Mutating a nanobody against a MerR family regulator

The starting design is a 125-residue nanobody that sits against the helices and C-terminal tail of a MerR family DNA-binding transcriptional regulator from Microbacteriaceae (the sequence may be one domain of it). All structures and binding effects here come from computation rather than from experiment.

Target: MELTHTSPDDVLVGVSEAAHLAQLSADTIRRYADTGKLASTRTPGNQRRFRKRDVLALIPAPALAEGAA

Starting nanobody: QVQLQESGGGLVQAGGSLRLSCAASGRTDSIVPMGWFRKAPGKEREFVAAIQVINGSTYYADSVKGRFAFSRDNAKNTVYLQMNSLKPEDTAVYYCVALELLLGSSSKVKRRFYWGQGTQVTVSS

This is the structural model for those sequences.
């Protein structure tokens, strides 16, 4: 059996993790999924999953200025 | 962990141009914004510019808008800052900075900043 290699960018997270990473509410993450602003998939159990890199893309560039001082 | 290497600094006449680069190495998969701060003698360190390395959006300090512009190499963890119409007031050590986001226990986010060693930019009149 051949194992499929996935890159770290293929890591999937759920709604709660996505909300924490992006500093948004879970409801906002769900709305983004529903409107297509954030690409999502669903498990057989109907749970949303997001690529970690797509969630990180929601972090604005000005965050660098605020934290580094 | 993450190492940042700046290059492209140097001496240039007022009105001239330089292109800074910053290469990130190590564990870079959670680096999100990268950018530059600068420190001139007798002044506090100030923010210059940032780019969100995943989506390419940019943000500039007012003092450099219209004169400085980002680009990046999608095949590498390297960002470039084109600095045009340089003024003596732009003279400083420029530091590359990167923000890493880490998902900690209980899904809490931790923020970690990395700093390069700095590259000197000197603009003569």
């Amino acid at each position: 059996m051949e194992l499929t290699h996935t890159s770290p960018d293929d890591v999937l997270v759920g709604v709660s993790e996505a909300a924490h990473l992006a500093q948004l509410s879970a409801d906002t993450i769900r709305r983004y999924a529903d409107t297509g602003k954030l690409a999502s998939t669903r498990t057989p159990g109907n749970q949303r999953r997001f690529r970690k890199r797509d969630v990180l893309a929601l972090i604005p560039a000005p965050a660098l200025a605020e934290g580094a001082a | 962990q993450v190492q940042l290497q700046e290059s492209g600094g140097g001496l240039v006449q007022a009105g001239g141009s330089l292109r800074l680069s910053c290469a990130a190495s190590g564990r870079t998969d959670s680096i999100v914004p990268m950018g530059w701060f600068r420190k001139a003698p007798g002044k506090e360190r100030e923010f210059v510019a940032a780019i969100q390395v995943i989506n390419g959006s940019t943000y500039y300090a007012d003092s450099v808008k219209g004169r400085f512009a980002f680009s990046r190499d999608n095949a590498k963890n390297t960002v470039y800052l084109q600095m045009n119409s340089l003024k003596p007031e732009d003279t400083a050590v420029y530091y590359c900075v990167a923000l890493e986001l880490l998902l900690g226990s209980s899904s809490k986010v931790k923020r970690r900043f990395y700093w390069g060693q700095g590259t000197q930019v000197t603009v003569s009149s």

Numbering runs sequentially along each chain, with no antibody scheme. The nanobody's CDR1 and CDR2 cover the target's Leu56 to Leu64, with Gln52 of CDR2 hydrogen bonding to the backbone there. CDR3 reaches from the target's Glu17, His20 and Leu21 across to its tail, where framework aromatics also meet Ala65 and Ala68.

The first mutant, V109L, is a poorer predicted binder than the starting design. Val109 in CDR3 rests against the target's His20 and Leu21, and with leucine there the complex cannot be modelled reliably. The longer side chain may fit that spot less well, so valine stays.

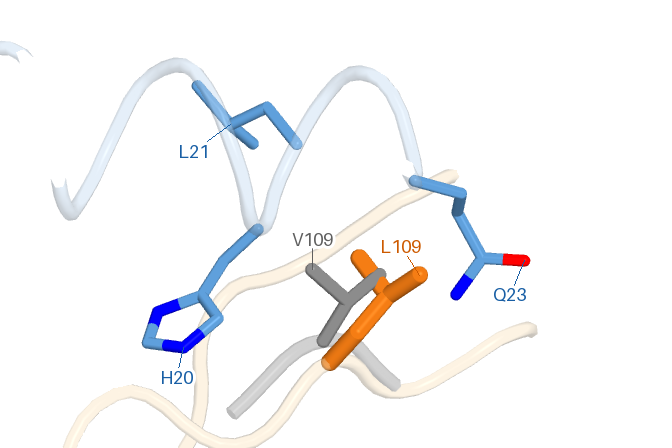
V109L near the target's His20, Leu21 and Gln23, with the old side chain gray, the new one orange and target residues blue. These views use one predicted model apiece and draw its polar contacts as dashes; only those that persist from model to model count as bonds in the text.

With I54D+F113R, predicted binding is reduced. Ile54 in CDR2 lies against the target's Arg53, Leu56 and Ala57, and Phe113 in CDR3 against its Leu64, Gly67 and Ala68. No dependable binding mode emerges. Both mutations put charge into largely nonpolar contacts, and either could be responsible.

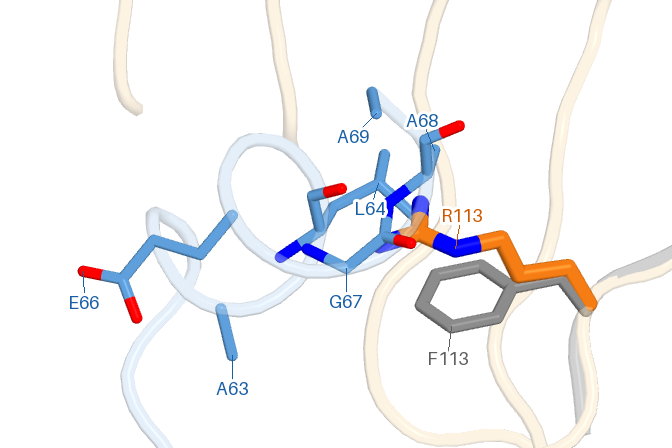
F113R, overlaid on the earlier pose, near the target's Ala63, Leu64, Gly67 and Ala68.

I54S+L99M is predicted to bind worse than the starting design. Serine offers much less nonpolar surface than Ile54 to the target's Leu56 and Ala57, while Leu99 in CDR3 only grazes its Ala63 and Leu64. The mutant's placement is uncertain, so lost packing is only a guess.

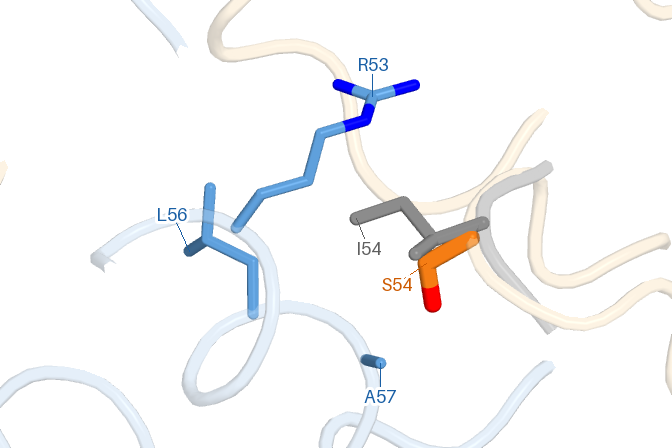
I54S, overlaid on the earlier pose, with the target's Arg53, Leu56 and Ala57.

L101I is a far better predicted binder and becomes the current lead. This CDR3 position touches the target's Leu56 and Ile59 both before and after, and framework Phe37 gains a contact with the target's Ala65. That hardly explains so large an effect. Isoleucine branches closer to the backbone, which might steady the loop or suit the shape of this hydrophobic patch.

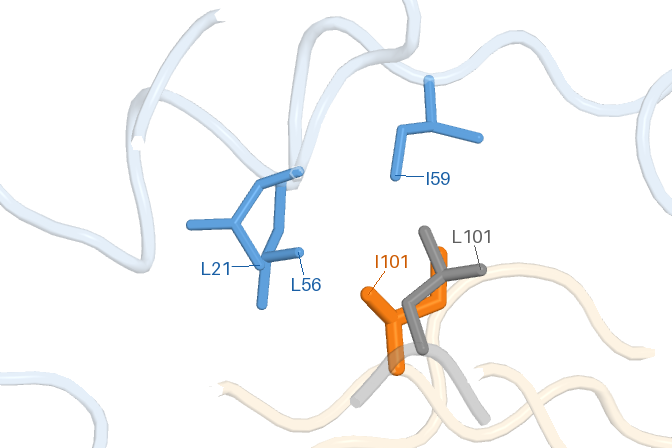
L101I with the target's Leu21, Leu56 and Ile59.

V32F+I54L is predicted to destabilize the complex severely relative to the new lead. Val32 in CDR1 meets the target's Leu56 and Ile59, and Ile54 shares Leu56 with it. The mutant finds no convincing pose. Both replacements are hydrophobic, which suggests that size or shape matters around the target's Leu56.

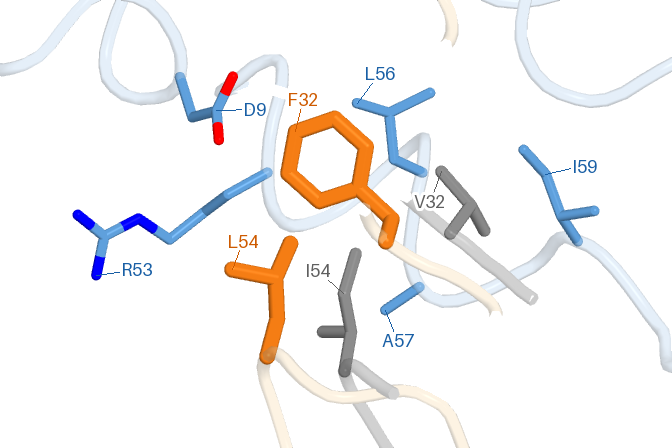
V32F and I54L near the target's Arg53, Leu56, Ala57 and Ile59.

V97F+S107P, both in CDR3, is a much poorer predicted binder. Val97 touches the target's Leu64, whereas Phe97 meets Ala65 instead. Ser107, which in the current lead lies against the target's Glu17, becomes a proline with no lasting contact. The nanobody shifts, and its Ala50 loses the target's Ala61 and Leu64, though its Val32 and Tyr59 find new partners. The bulky ring or the rigid proline could each force that move.

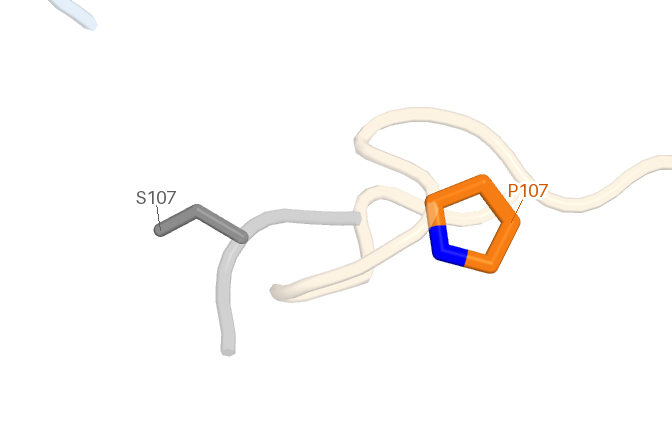
S107P, with the old binder overlaid on the new pose and no target residue close enough to draw.

Predicted binding falls sharply with S107G+R111Q. Gly107 only brushes the target's Glu17. Arg111, also in CDR3, lies along the target's Gln23 and hydrogen bonds to it in the current lead, but the shorter, neutral glutamine scarcely reaches it. Losing that bond is a plausible cost, although this mutant cannot separate the two mutations.

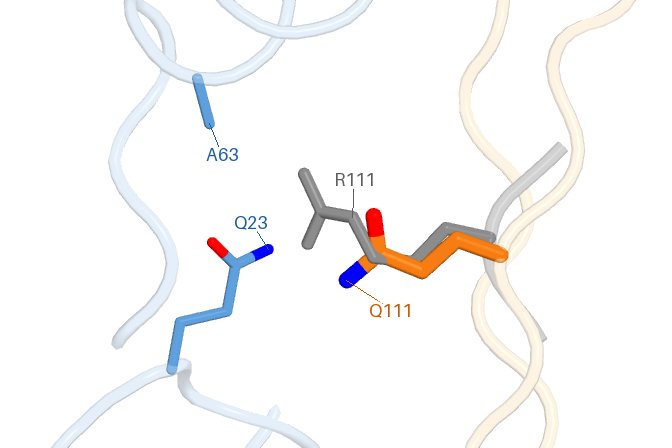
R111Q with the target's Gln23 and Ala63.

P33H+I54L+V97L is predicted to bind far worse and has no trustworthy pose. In the current lead, Pro33 in CDR1 touches the target's Ala61 and Leu64, Val97 also meets Leu64, and Ile54 covers Arg53, Leu56 and Ala57. Larger side chains may crowd the target's Leu64, or reshaping position 54 may be the trouble.

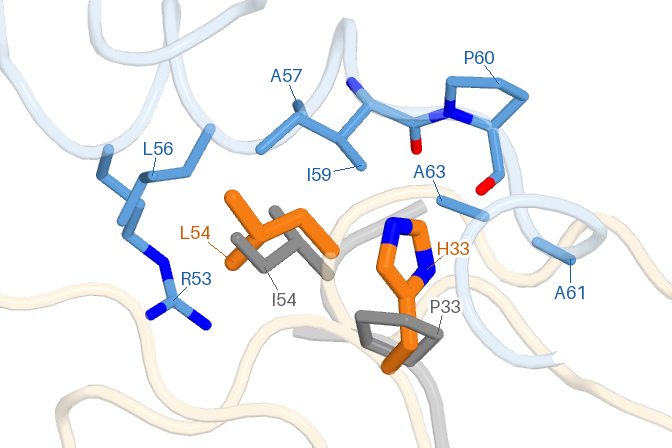
P33H and I54L, overlaid on the earlier pose, near the target's Leu56, Ala57, Ala61 and Ala63.

L99Y alone is predicted to destabilize the complex strongly. Leu99 makes only glancing contact with the target's Leu64, yet the tyrosine mutant cannot be placed with any certainty. The contacts do not explain this. Perhaps the leucine supports the shape of CDR3, or there is no room for a ring.

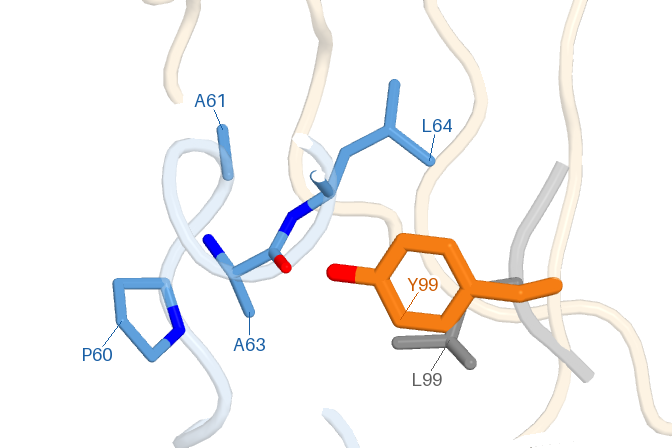
L99Y, overlaid on the earlier pose, near the target's Pro60, Ala61, Ala63 and Leu64.

I54Y+V109L+R111K is a far poorer predicted binder. Tyr54 keeps the isoleucine's partners, the target's Arg53, Leu56 and Ala57. Leu109 still touches the target's Leu21 but trades His20 for Gln23, and Lys111 gives up the hydrogen bond to Gln23, hardly touching it. The nanobody's Ile101 also loses the target's Leu56. Keeping a positive charge at 111 is not enough to rescue this combination.

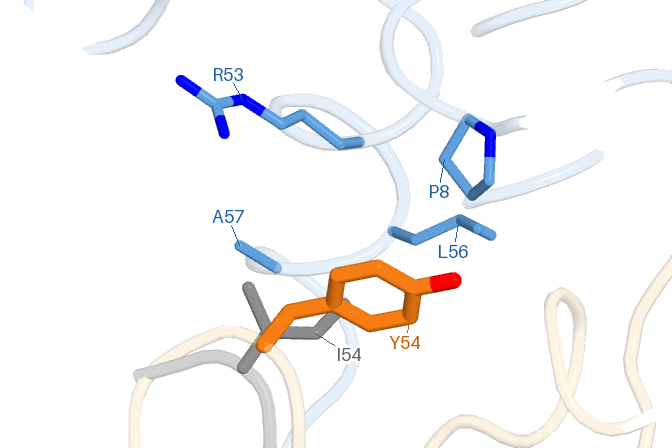
I54Y with the target's Pro8, Arg53, Leu56 and Ala57.

With P33I+F113H, predicted binding is improved, and this mutant takes over as the current lead. Ile33 keeps the proline's contacts with the target's Ala61 and Leu64 and adds Ala63. Where Phe113 simply leans on the target's Leu64 and Gly67, His113 hydrogen bonds to the Leu64 backbone and lies against Gly67 and Ala68. Arg111 gains a bond to the target's Leu21 backbone, while Val32 and Ile101 let go of the target's Ile59, and Gln52 stops touching its Ala61. An aliphatic side chain should suit the alanine-rich helix, and a ring that donates a hydrogen bond should suit the helix end, but the credit cannot be divided.

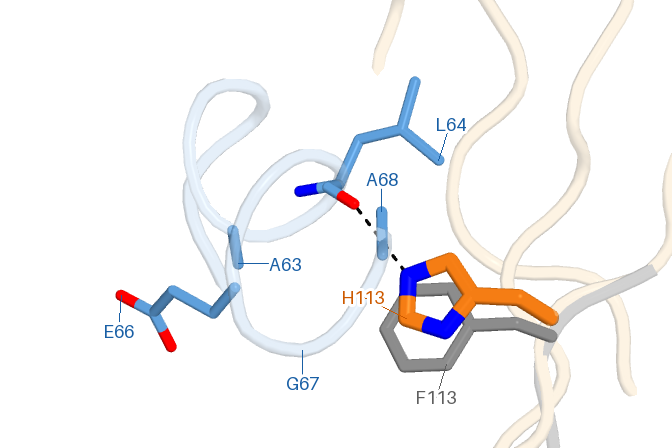
F113H with the target's Ala63, Leu64, Glu66, Gly67 and Ala68.

Q52Y is predicted to bind much worse than this lead. Gln52 hydrogen bonds to the backbone of the target's Leu56, Ala57 and Ile59, and with tyrosine no reliable complex appears. This single mutation suggests that the exposed backbone at the end of that helix needs a slim polar partner, which a large ring cannot imitate.

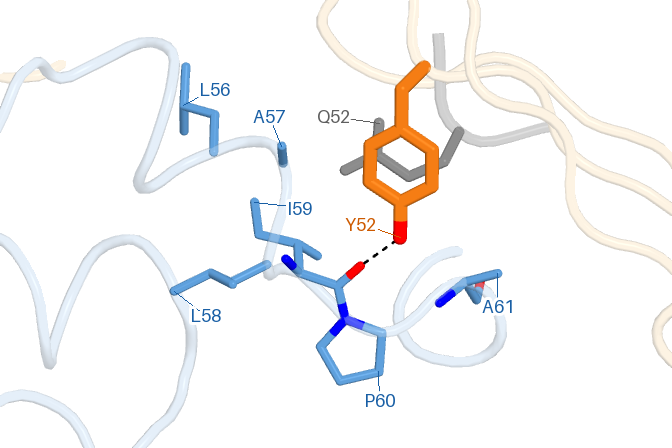
Q52Y beside the target's Leu56, Ala57, Ile59 and Ala61.

I54D+L103F+S107D greatly reduces predicted binding, leaving the pose undetermined. It takes away Ile54's nonpolar contacts, enlarges Leu103 in CDR3 where it meets the target's Glu17 and Leu21, and replaces Ser107, whose backbone bonds to the target's His20 in the current lead. Asp107 might be repelled by the target's Glu17, but any of the three could contribute.

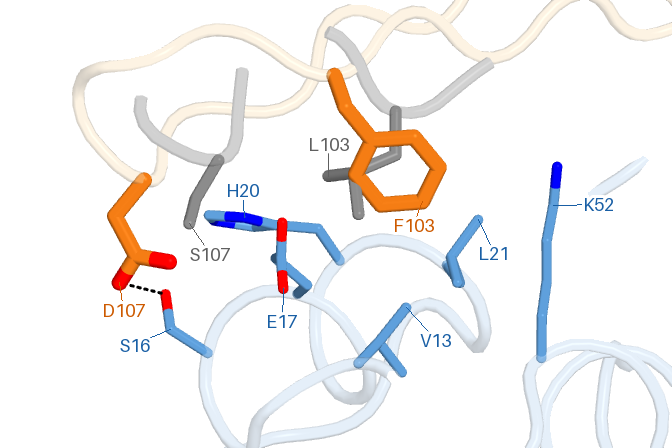
L103F and S107D near the target's Glu17, His20 and Leu21.

V97I is a poorer predicted binder. Isoleucine still touches the target's Leu64, as valine does, but framework Phe37 loses its own contact with that leucine. Together with the phenylalanine and leucine mutants at 97, this suggests a tight space where even one extra carbon is unwelcome.

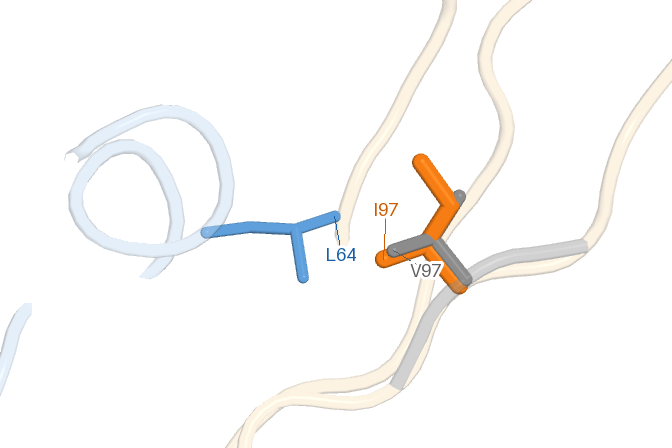
V97I with the target's Leu64.

V32M+Q52W+R111V is predicted to destabilize the complex badly. Met32 moves from the target's Leu56 to its Arg53. Trp52 lies against the target's Leu56, Ala57 and Leu64, but of the glutamine's backbone bonds it keeps only the one to Ile59. Val111 holds neither of arginine's partners, the target's Leu21 and Gln23. The pose slides, with the nanobody's Phe47 and Tyr59 gaining contacts around the target's Pro60 to Pro62 while Ile33 and Phe37 lose some further along. The new packing apparently does not repay what is lost.

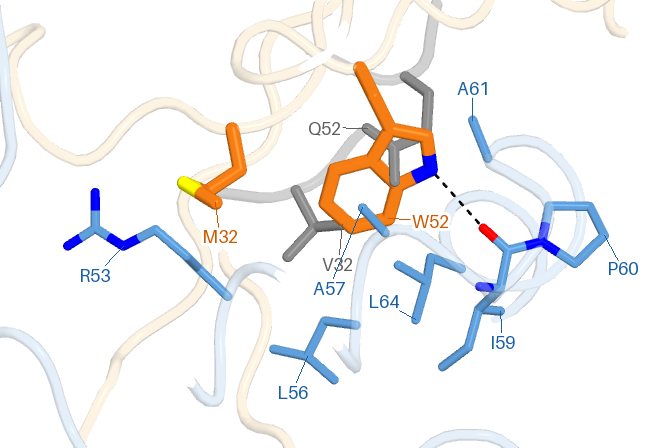
V32M and Q52W near the target's Arg53, Leu56, Ala57, Ile59 and Leu64.

Q52N+N55S+S107G is predicted to bind better and becomes the current lead. Asn52 keeps the backbone bonds to the target's Leu56 and Ile59 but not Ala57. Ser55 in CDR2 rests on the target's Ala57 instead of bonding to its backbone. Gly107 drops the bond to the target's His20 and only skims it and Glu17, and Phe37 loses the target's Ala68. These losses do not account for a gain, though smaller side chains may let CDR2 settle more comfortably. S107G also appears in the much poorer mutant with R111Q, which points some suspicion at R111Q, although the backgrounds differ.

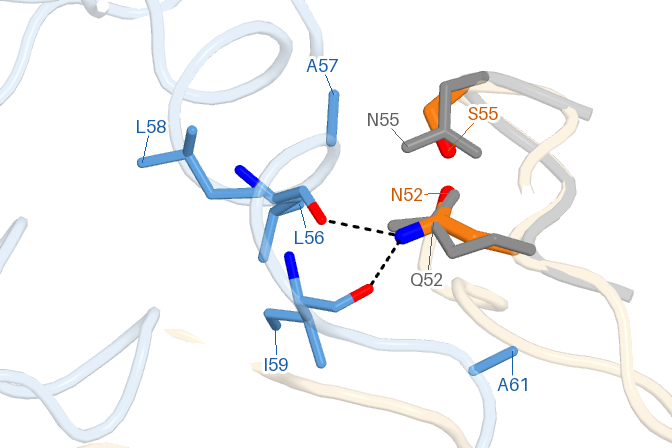
Q52N and N55S near the target's Leu56, Ala57, Ile59 and Ala61.

I33L+N52G+R111G is a much poorer predicted binder, with no settled pose. The glycines remove Asn52's bonds to the target's Leu56 and Ile59 and the Arg111 side chain, which in the current lead bonds to the backbone of the target's His20 and Leu21. Leucine also reshapes the contact with the target's Ala61, Ala63 and Leu64. Losing polar anchors at two separate sites is a likely explanation.

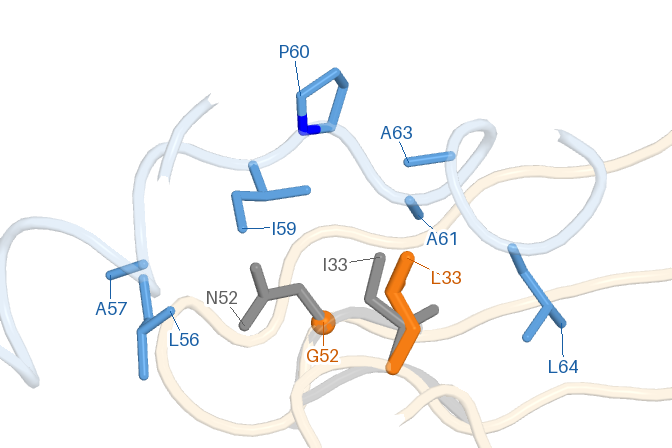
I33L and N52G, overlaid on the earlier pose, near the target's Leu56, Ile59, Ala61 and Leu64.

L103W+R111H+H113W is predicted to bind far worse. Trp103 keeps the target's Glu17 and Leu21, and Trp113 keeps the histidine's bond to the Leu64 backbone along with Gly67 and Ala68. His111 bonds to the target's Gln23 but no longer to the His20 and Leu21 backbone. The nanobody's Ile33 loses the target's Ala63, while Phe37 and Phe47 gain Ala68 and Ala65, respectively. The missing arginine bonds are the clearest change, though the bulk of the tryptophans may matter too.

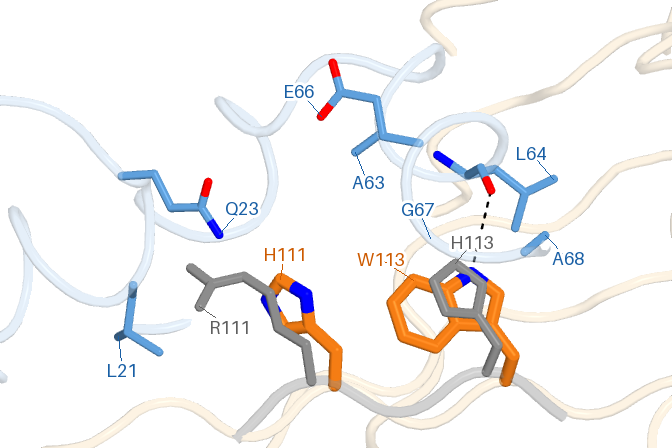
R111H and H113W near the target's Leu21, Gln23, Leu64, Gly67 and Ala68.

The best design overall is the current lead, P33I+Q52N+N55S+L101I+S107G+F113H. It is a far better predicted binder than the starting design, and its interface is modelled with confidence.

Final nanobody: QVQLQESGGGLVQAGGSLRLSCAASGRTDSIVIMGWFRKAPGKEREFVAAINVISGSTYYADSVKGRFAFSRDNAKNTVYLQMNSLKPEDTAVYYCVALEILLGSSGKVKRRHYWGQGTQVTVSS

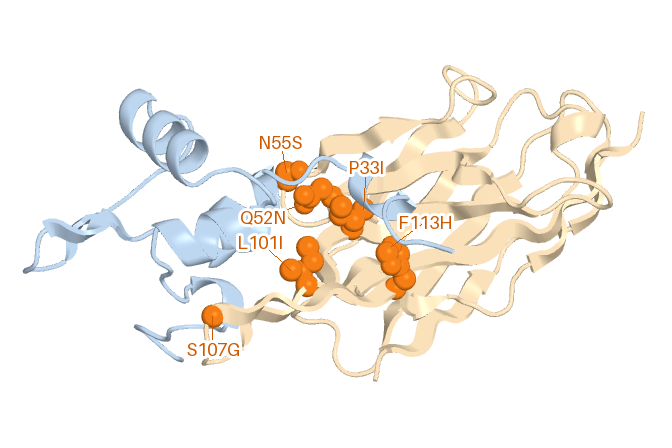
The final complex, with the target pale blue, the nanobody pale orange and the side chains that differ from the start as orange spheres.

For this target, the predictions favor compact hydrophobic side chains around two of its leucines. The target's Leu56 is covered by the nanobody's Val32, Ile54 and Ile101, and isoleucine at 101 is the one gain traced to a single mutation. The target's Leu64 is surrounded by the nanobody's Ile33, Phe37, Ala50 and Val97, with valine preferred at 97. Leu103 and Val109 cover the target's Leu21 in the same way.

The predictions also favor hydrogen bond donors that can reach the target's backbone: an amide at nanobody position 52 for Leu56 and Ile59, arginine at 111 for His20 and Leu21, and histidine at 113 for Leu64. Small residues are tolerated at 55 and 107. They disfavor aromatic rings at 52 and 99, anything larger than valine at 97, and leucine at 109. Every mutant that replaces Ile54 or Arg111 is also a poorer predicted binder, but always with other mutations present, so the case for keeping those two is consistent but indirect.